An isoleucine on one helix of glutathione transferase from the nematode Ditylenchus sits in a cluster of antibody side chains, most of them oily. In the starting Fv, the light chain covers this patch while the heavy chain reaches a charged stretch nearby. Every structure and outcome here is a computed prediction, with no measured affinity behind it.

Target: MRARTGLAGKDDWEQAKVDEFADFHKDVQSKFHDFIFPADMAKSPEMASGAMKVAEEMFPYYERQLNTSADSGLLFPSITWADFAVADFFETIQQAYPIMWAGFPKLEEYRNKVHSLPQLSGYLHQRKVTPN

Starting antibody: VH: DVQLQESGPSLVKPSQTLSLTCSVTGDSVTADDWSWIRKFPGNRLEYMGFVDLSGDTYYNPSLKSRISITRDTSKNQYYLDLNSVTTEDTATYYCANKRLKYWGQGTLVTVSA VL: DIVLTQSPATLSVTPGNSVSLSCRASQSIDFFLHWYQQKSHESPRLLIKYVFLLQSGIPSRFSGSGSGTDFTLSINSVETEDFGMYFCQQSLSDPYTFGGGTKLEIK

Folding the sequences together gives this model.
């Protein structure tokens, strides 16, 4: 598989760490699947509490990763595709359970930071012009 | 497996600084957010503040000018300093993680002349 | 600050009977409401997180309900070890705040 230039990581070490973190991120998405999908399951208070339990278990690992790269405010010293994948997932969480961020204000701040990045705007614009 | 233990004086004079230590075992002090809570006579609980993973602090506004929470990673401890105490600061002081799952046993501090 | 009002202040019950403890918030806290038990000479013990989530090691006779501003802790068939203080706590808004407590005592 061809790595995306400029977003895969700065060097081989960073690229390996990004790939490792992506595996963790996929596990988090899997654990949230039943709380977000299918859309016809109404988001009862009980479902929201369950989603919060998963967040309390898994989201501290995002916070720890951000803490290791505090100078950048990103998951890694360089901006990578992992930032966009995680911020996109956090946007899905925002749409389903907006109140969840009361428990994770630093992750809310991170999501907002990534969504404001010029690199994201350019990345999303390029995706829209390739309709295939 | 996480255990918390408060230590410090049981009696403090008015206008002095109340200083308490929380010893953490079973986890690194840099692996969680750590807080102080106090319980006044009459069973009123107050969340005093916390220090987060990166070392940033949050303090209850009612205490902002008087409170300091710090960490020592080499000793795996965190601390409470509460300046300029009065008899109204008499309470049982608890250390706990931010999310209040793990609590110390509590230590009664009496502020009296 | 979000004020949590617990009622009644004291609840006398004969063991074997069921009880409900009320916590009311001064504004909506959605599901960010937690329940603690504190027995004499002990630290608080987390019973229920996020209104409904019974913590590991807590007997199934404890349950929680409610949302928004009105919350209830229920104890089905109270046992002698259940007597003590019960506090609710909100985590939606800083600073976190606690209710004034309900003392559960033997009738």
């Amino acid at each position: 598989m061809r790595a995306r230039t400029g977003l895969a990581g700065k060097d081989d070490w960073e690229q390996a760490k990004v790939d490792e973190f992506a595996d963790f991120h996929k596990d988090v998405q899997s654990k949230f699947h039943d709380f977000i999908f299918p859309a016809d399951m109404a988001k009862s208070p009980e479902m929201a509490s369950g989603a919060m339990k998963v967040a309390e278990e898994m989201f501290p690992y995002y916070e720890r990763q951000l803490n290791t790269s505090a100078d950048s405010g990103l998951l890694f010293p360089s901006i990578t595709w992992a930032d966009f994948a995680v911020a996109d997932f956090f946007e899905t969480i925002q749409q389903a359970y907006p109140i969840m961020w009361a428990g994770f204000p630093k992750l809310e701040e991170y999501r907002n930071k990534v969504h404001s990045l010029p690199q994201l705007s350019g990345y999303l614009h390029q995706r829209k012009v390739t309709p295939n | 497996d996480v255990q918390l233990q408060e230590s410090g004086p049981s009696l403090v004079k008015p206008s002095q600084t109340l200083s308490l230590t929380c010893s953490v075992t079973g986890d690194s002090v840099t692996a969680d957010d750590w807080s102080w809570i106090r319980k006044f006579p009459g069973n009123r609980l107050e969340y005093m503040g916390f220090v987060d993973l990166s070392g940033d602090t949050y303090y209850n506004p009612s205490l902002k000018s008087r409170i300091s929470i710090t960490r020592d990673t080499s000793k795996n401890q965190y601390y409470l300093d509460l300046n300029s105490v009065t008899t109204e600061d008499t309470a049982t002081y608890y250390c706990a993680n931010k999310r209040l799952k793990y609590w110390g046993q509590g230590t009664l501090v009496t502020v009296s002349a | 600050d979000i004020v949590l009002t617990q009622s009644p202040a004291t609840l006398s019950v004969t063991p074997g009977n069921s009880v409900s403890l009320s916590c009311r918030a001064s504004q909506s806290i959605d599901f960010f409401l937690h329940w603690y038990q504190q027995k004499s000479h002990e630290s608080p013990r987390l019973l229920i997180k996020y209104v409904f989530l019974l913590q590991s090691g807590i007997p199934s006779r404890f349950s929680g309900s409610g949302s928004g501003t009105d919350f209830t802790l229920s104890i089905n068939s109270v046992e002698t070890e259940d007597f003590g203080m019960y506090f609710c706590q909100q985590s939606l808004s800083d600073p976190y705040t606690f209710g004034g407590g309900t003392k559960l005592e033997i009738k």

Numbering runs sequentially along each chain. Each variant is built on, and compared with, the best design so far: the incumbent.

## Variant 1: Rearranging charges

The first variant combines heavy-chain Asp56Glu/Arg99Asn with light-chain Phe52Arg. Asp56 forms a salt bridge with target Lys106, Arg99 lies against target Glu56 and Phe104 and hydrogen-bonds to the Gly103 backbone, and Phe52 covers target Pro45 and Glu46.

Computed binding goes down sharply, and no reliable pose emerges. Asparagine probably lacks arginine's reach, but any of the substitutions could be responsible.

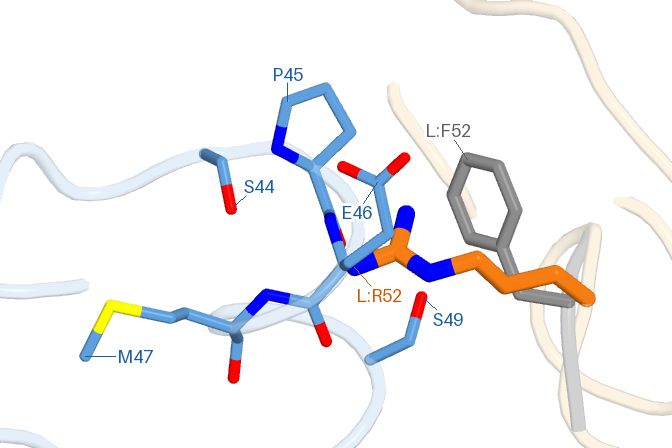
Light-chain Phe52Arg is laid onto the earlier pose near target Pro45 and Glu46, with the old side chain gray, the new one orange and target residues blue. These views use one predicted model apiece and draw its polar contacts as dashes; the text goes by what most predictions agree on, which may be fewer bonds.

## Variant 2: Glycine and a ring

Heavy-chain Ala31Gly/Leu53Phe replaces an alanine that makes a backbone hydrogen bond with target Arg64 and a leucine resting on target Glu63.

Computed binding goes down, again without a trustworthy pose. Glycine may make CDR-H1 too flexible, though its effect is not isolated.

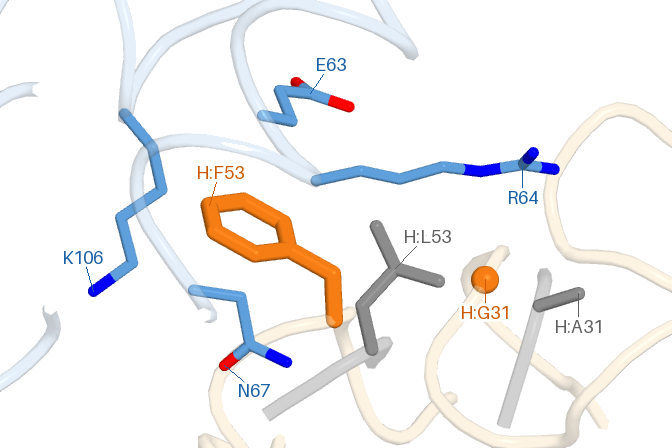
Heavy-chain Ala31Gly/Leu53Phe is shown with target Glu63, Arg64, Asn67 and Lys106.

## Variant 3: Aromatics on both chains

Heavy-chain Asp33Glu/Leu53Phe joins light-chain Asp30Tyr/Phe52Tyr. Asp33 has no steady contact. On the target, Leu53 touches Glu63, Asp30 touches Ile99, and Phe52 touches Pro45 and Glu46.

Computed binding goes up, and this becomes the incumbent. Phe53 spreads across target Glu63, Arg64 and Asn67, with a backbone hydrogen bond to Asn67, which heavy-chain Ser54 also hydrogen-bonds. Both tyrosines keep their predecessors' partners, and a ring should suit the isoleucine better than a carboxylate. Together these gains plausibly outweigh Glu33 sitting near the like-charged target Glu63.

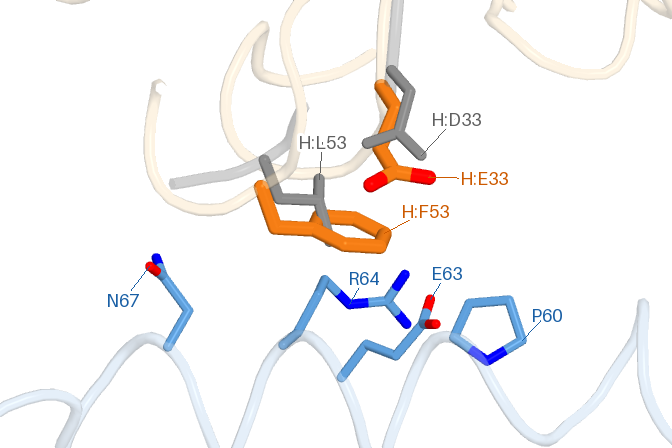
Heavy-chain Asp33Glu/Leu53Phe appears beside target Pro60, Glu63, Arg64 and Asn67.

## Variant 4: Aliphatic swaps

Next come heavy-chain Val29Ile and light-chain Leu53Ile/Gln55Ala. Only Leu53 has steady target partners, Ser49 and Lys53.

All three are carried forward, as computed binding goes up. Ile53 keeps the same partners, the other two still make no lasting contact, and light-chain Tyr52 now reaches target Ser49. The loops may settle differently, but the contacts explain little.

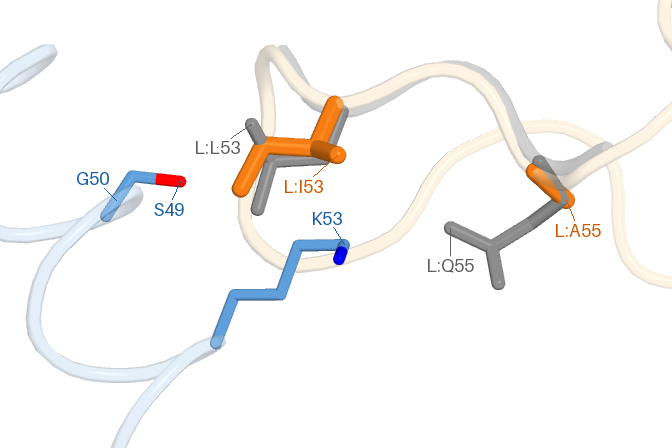
Light-chain Leu53Ile/Gln55Ala is shown with target Ser49, Gly50 and Lys53.

## Variant 5: Away from the interface

Light-chain Val51Ala/Asp94Leu changes two residues with no steady hold on the target.

Computed binding goes up, giving a new incumbent. Neither replacement engages the target, but light-chain Ser67, in the framework, now meets target Pro45. The benefit is presumably indirect.

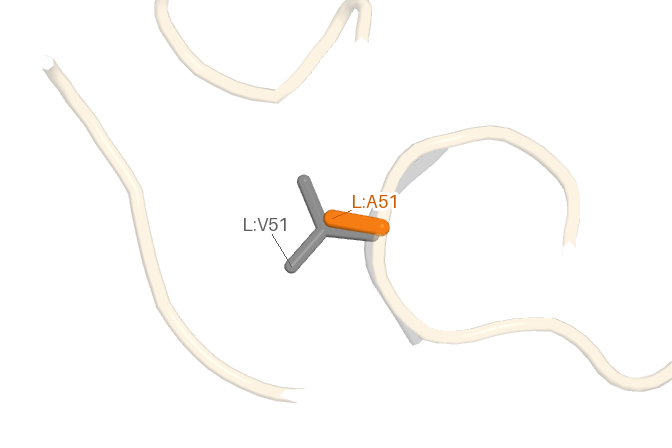
Light-chain Val51Ala is shown, with no target residue close enough to draw.

## Variant 6: Moving a hydroxyl

In light-chain Phe31Tyr/Tyr52Phe, the outgoing Phe31 touches target Ala48, Ser49, Met52 and Ile99, and Tyr52 covers target Pro45, Glu46 and Ser49.

Computed binding holds steady, so the incumbent stays. Phe52 keeps the same partners, suggesting the hydroxyl there is dispensable. Tyr31 and light-chain Leu92 both lose target Ile99, at no evident net cost.

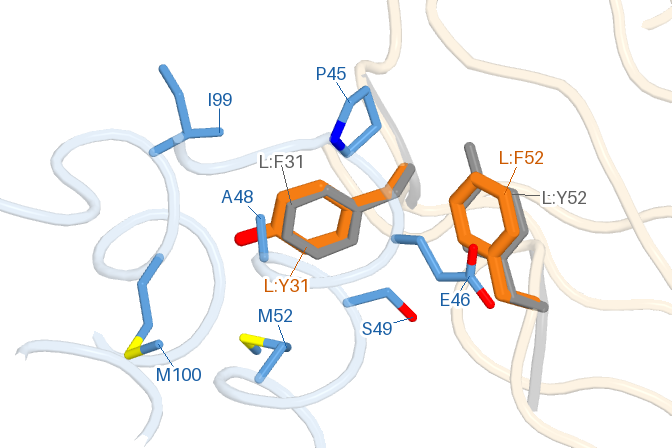
Light-chain Phe31Tyr/Tyr52Phe is shown with target Pro45, Glu46, Ala48, Ser49, Met52 and Ile99.

## Variant 7: Bulk in CDR-H1

Heavy-chain Thr30Leu/Ala31Thr comes with light-chain Ser91Gly. Thr30 grazes target Arg64, Ala31 makes its backbone hydrogen bond there, and Ser91 has no regular partner.

Computed binding is about the same, and nothing is kept. Leu30 still only brushes the arginine, while heavy-chain Phe53 adds target Pro60. Thr31 preserves the hydrogen bond, as one might expect of a backbone interaction.

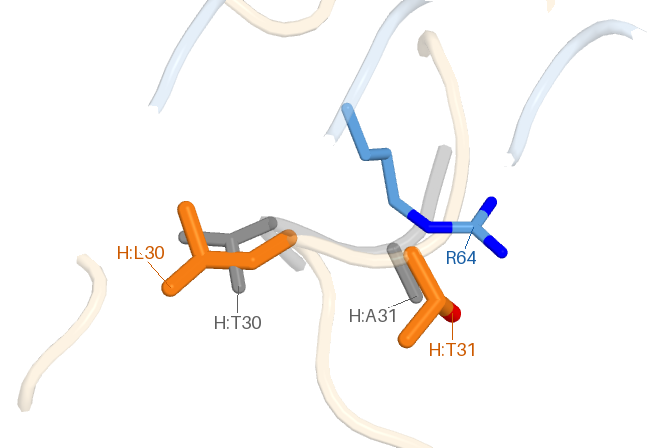
Heavy-chain Thr30Leu/Ala31Thr appears beside target Arg64.

## Variant 8: Three loops at once

This variant pairs heavy-chain Phe53Ile/Ser54Tyr/Arg99Leu with light-chain Tyr50His. Phe53 engages target Glu63, Arg64 and Asn67, and Ser54 skims Asn67 and Lys106. Arg99 salt-bridges target Glu56 and meets Gly103 and Phe104. Tyr50 lies on target Ser49, Met52 and Glu56, hydrogen-bonding to the serine and glutamate.

Computed binding goes down steeply. His50 preserves the tyrosine's contacts and Tyr54 leans on Asn67 and Lys106, but Ile53 retains only Glu63. Leu99 merely touches Glu56, with no way to form a salt bridge. These heavy-chain losses are the likeliest cause.

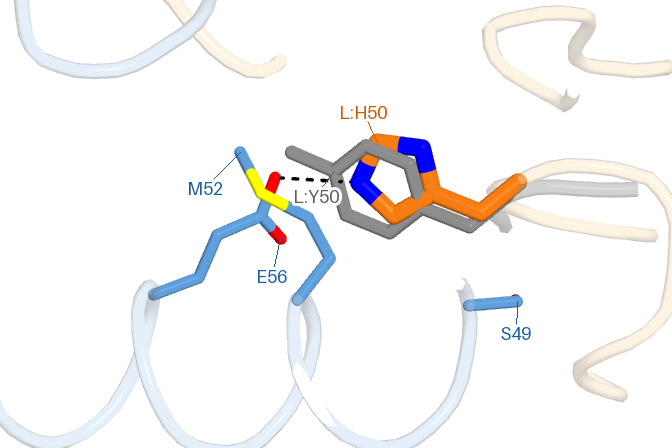
Light-chain Tyr50His is shown with target Ser49, Met52 and Glu56.

## Variant 9: Positions 30 and 34

Heavy-chain Thr30Leu/Trp34Val replaces the threonine grazing target Arg64 and a tryptophan with no steady target contact.

Computed binding goes up, and the pair enters the incumbent. Neither new residue holds the target, yet CDR-H1 appears to shift. Heavy-chain Ile29 now rests on target Pro60 and Tyr61 and takes over from Ala31 in making a backbone hydrogen bond with Arg64. Heavy-chain Glu33 escapes target Glu63 and salt-bridges Arg64. Thr30Leu brought no such shift in variant 7, so the smaller residue at 34 may be what allows it, alone or with the leucine.

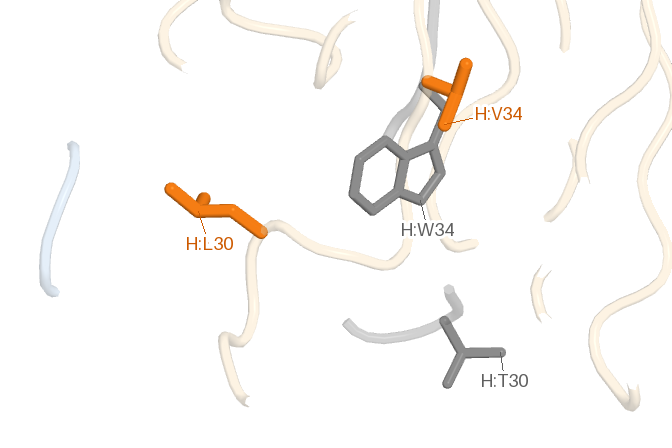
Heavy-chain Thr30Leu/Trp34Val is shown with the old binder laid onto the new pose and no target residue close enough to draw.

## Variant 10: Serine and leucine

Heavy-chain Ala31Ser alters a residue now out of contact, and light-chain Ile53Leu alters one touching target Lys53.

With computed binding essentially unchanged, the incumbent remains. Ser31 finds no partner, while Leu53 adds target Ser49 and Gly50. Either aliphatic side chain seems adequate there.

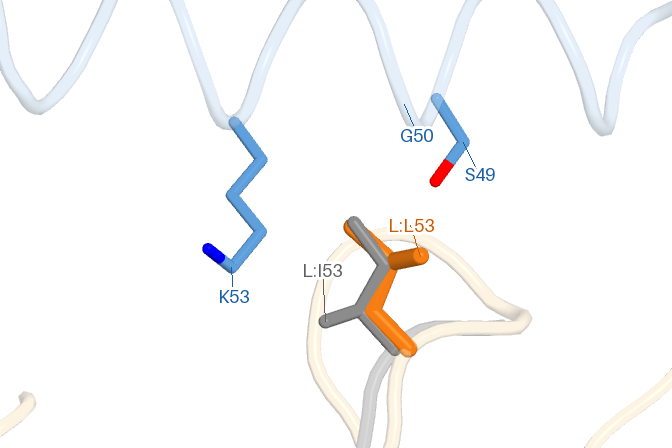
Light-chain Ile53Leu appears with target Ser49, Gly50 and Lys53.

## Variant 11: Leucines and an isoleucine

Heavy-chain Phe53Leu/Ser54Leu accompanies light-chain Tyr30Leu/Leu92Ile. Phe53 now spans target Glu63, Arg64, Asn67 and Lys106, and Ser54 brushes the last two. Tyr30 and Leu92 both touch target Ile99.

Computed binding goes down a long way. Leu54 meets Asn67 and Lys106, and Leu30 keeps Ile99, but Ile92 lets go and Leu53 reaches only Glu63 and Asn67. Heavy-chain Ile29 and Glu33 lose their bonds to Arg64, with Glu33 back near Glu63. The phenyl ring may have been supporting that arrangement.

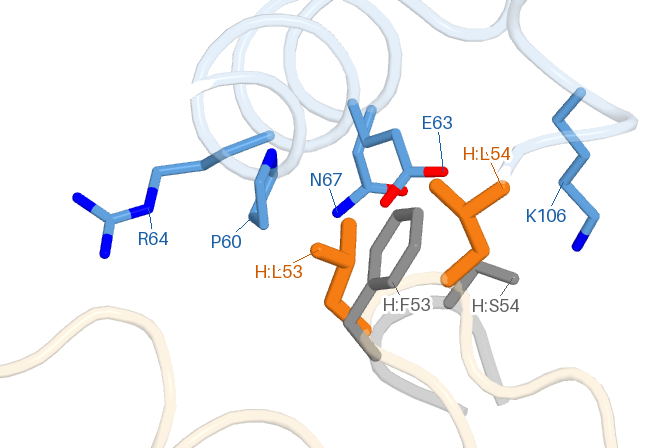
Heavy-chain Phe53Leu/Ser54Leu is shown with target Pro60, Glu63, Arg64, Asn67 and Lys106.

## Variant 12: Amides, valine and glutamate

Here heavy-chain Asp32Asn/Ser54Asn joins light-chain Phe31Val/Tyr50Glu. Asp32 salt-bridges target Arg64, and Ser54 skims Asn67 and Lys106. Phe31 and Tyr50 share target Ser49 and Met52, with Phe31 also on Ala48 and Ile99 and Tyr50 hydrogen-bonded to Glu56.

Computed binding goes down drastically, leaving no dependable pose. Plausible causes include the neutralized aspartate, the missing rings and a new negative charge where it would face target Glu56.

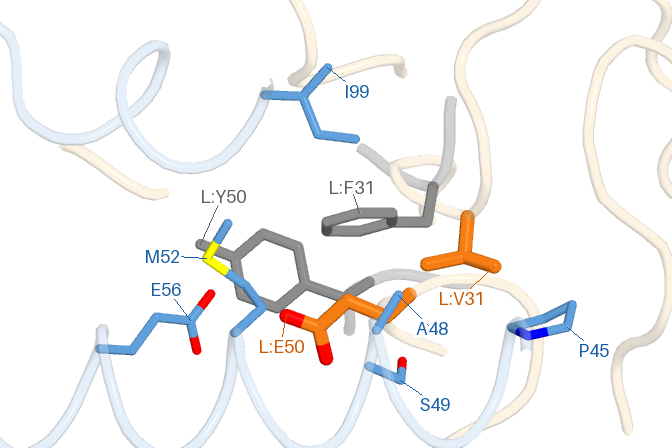
Light-chain Phe31Val/Tyr50Glu is shown with target Ser49, Met52, Glu56 and Ile99 among the surrounding residues.

## Variant 13: Tryptophan and glutamine

Heavy-chain Phe53Trp/Asp56Gln replaces the ring spanning target Glu63, Arg64, Asn67 and Lys106, plus an aspartate paired with that lysine.

Computed binding goes down. Trp53 keeps the ring's partners and adds a hydrogen bond to Glu63, while Gln56 and heavy-chain Ser54 hydrogen-bond to Lys106. Those neutral bonds may not repay the lost salt bridge, though tryptophan's bulk could also cost something.

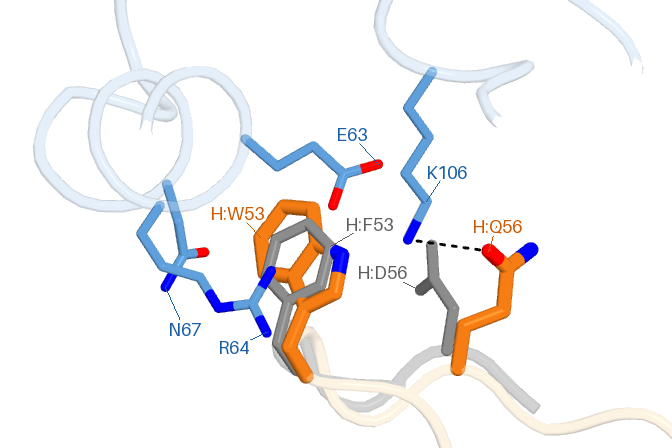
Heavy-chain Phe53Trp/Asp56Gln appears beside target Glu63, Arg64, Asn67 and Lys106.

## Variant 14: Lysine and two leucines

Heavy-chain Phe53Leu/Arg99Lys comes with light-chain Tyr52Leu. On the target, Phe53 covers Glu63, Arg64, Asn67 and Lys106; Arg99 meets Glu56, Gly103 and Phe104; and Tyr52 touches Pro45, Glu46 and Ser49.

Computed binding goes down heavily. Leu52 keeps its partners, though light-chain Phe31 slips off Ser49, and Lys99 loses Phe104. As in variant 11, Leu53 gives up Arg64 and Lys106, and heavy-chain Ile29 and Glu33 lose their Arg64 bonds. The repetition casts suspicion on Phe53Leu.

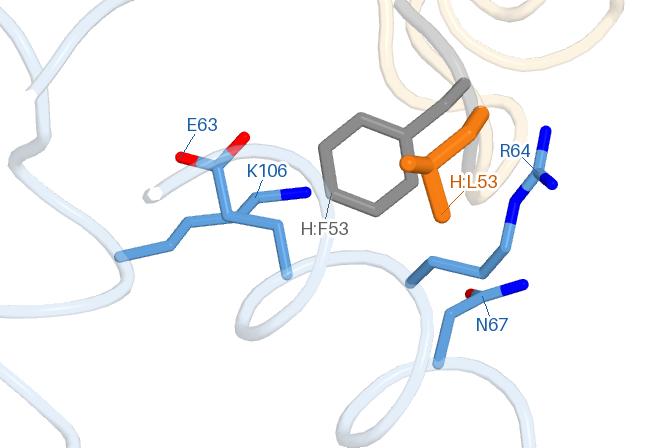
Heavy-chain Phe53Leu is shown with target Glu63, Arg64, Asn67 and Lys106.

## Variant 15: Branched side chains

Heavy-chain Ile29Thr is paired with light-chain Tyr50Ile. Ile29 sits on target Pro60, Tyr61 and Arg64, and Tyr50 on target Ser49, Met52 and Glu56.

Computed binding goes down by a wide margin. Thr29, smaller and more polar, disengages. Ile50 keeps Met52 and the backbone bond with Ser49 and adds Lys53, but loses Glu56, to which its side chain cannot hydrogen-bond. Heavy-chain Arg99 also loses target Gly103, and light-chain Phe32 loses target Ala102. Both substitutions may contribute.

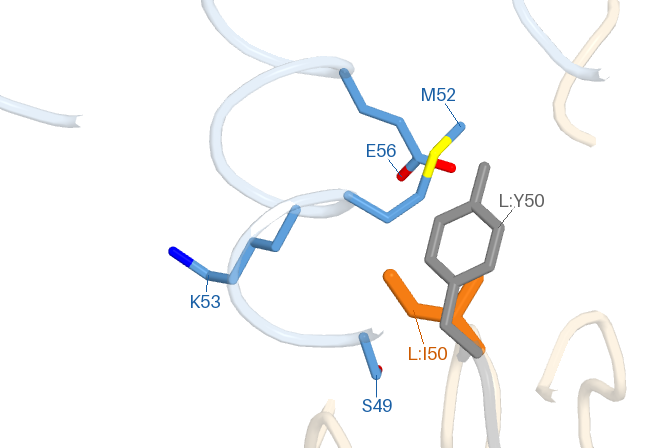
Light-chain Tyr50Ile appears with target Ser49, Met52, Lys53 and Glu56.

## What this target wants

The best design is variant 9, which also carries the substitutions from variants 3, 4 and 5. Its interface is confidently modelled, and its computed binding is far above that of the starting antibody.

Final antibody: VH: DVQLQESGPSLVKPSQTLSLTCSVTGDSILADEVSWIRKFPGNRLEYMGFVDFSGDTYYNPSLKSRISITRDTSKNQYYLDLNSVTTEDTATYYCANKRLKYWGQGTLVTVSA VL: DIVLTQSPATLSVTPGNSVSLSCRASQSIYFFLHWYQQKSHESPRLLIKYAYILASGIPSRFSGSGSGTDFTLSINSVETEDFGMYFCQQSLSLPYTFGGGTKLEIK

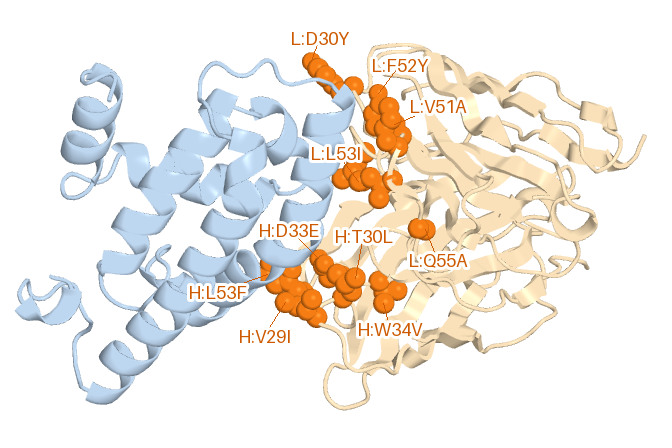
The final complex shows the target in pale blue, the binder in pale orange and side chains that differ from the start as orange spheres.

On the light chain, the predictions favor rings at 30, 31 and 32, plus Leu92, over the nonpolar patch around target Met52 and Ile99. They favor Tyr50 and Lys49 as partners for target Glu56. Position 52 accepts either phenylalanine or tyrosine against target Pro45, and 53 either leucine or isoleucine.

On the heavy chain, they favor Ile29 against target Pro60 and Tyr61, Phe53 across Glu63, Arg64 and Asn67, and Arg99 reaching from Glu56 to Phe104. Acids suit the target's positive charges: Asp32 and Glu33 for Arg64, Asp52 and Asp56 for Lys106. Residues out of contact, such as Val34, may help position them.

The predictions argue against neutralizing the acids at heavy-chain 32 and 56, shrinking heavy-chain Phe53, or replacing heavy-chain Arg99 or light-chain Tyr50. Because substitutions always came in groups, each of these preferences remains an inference.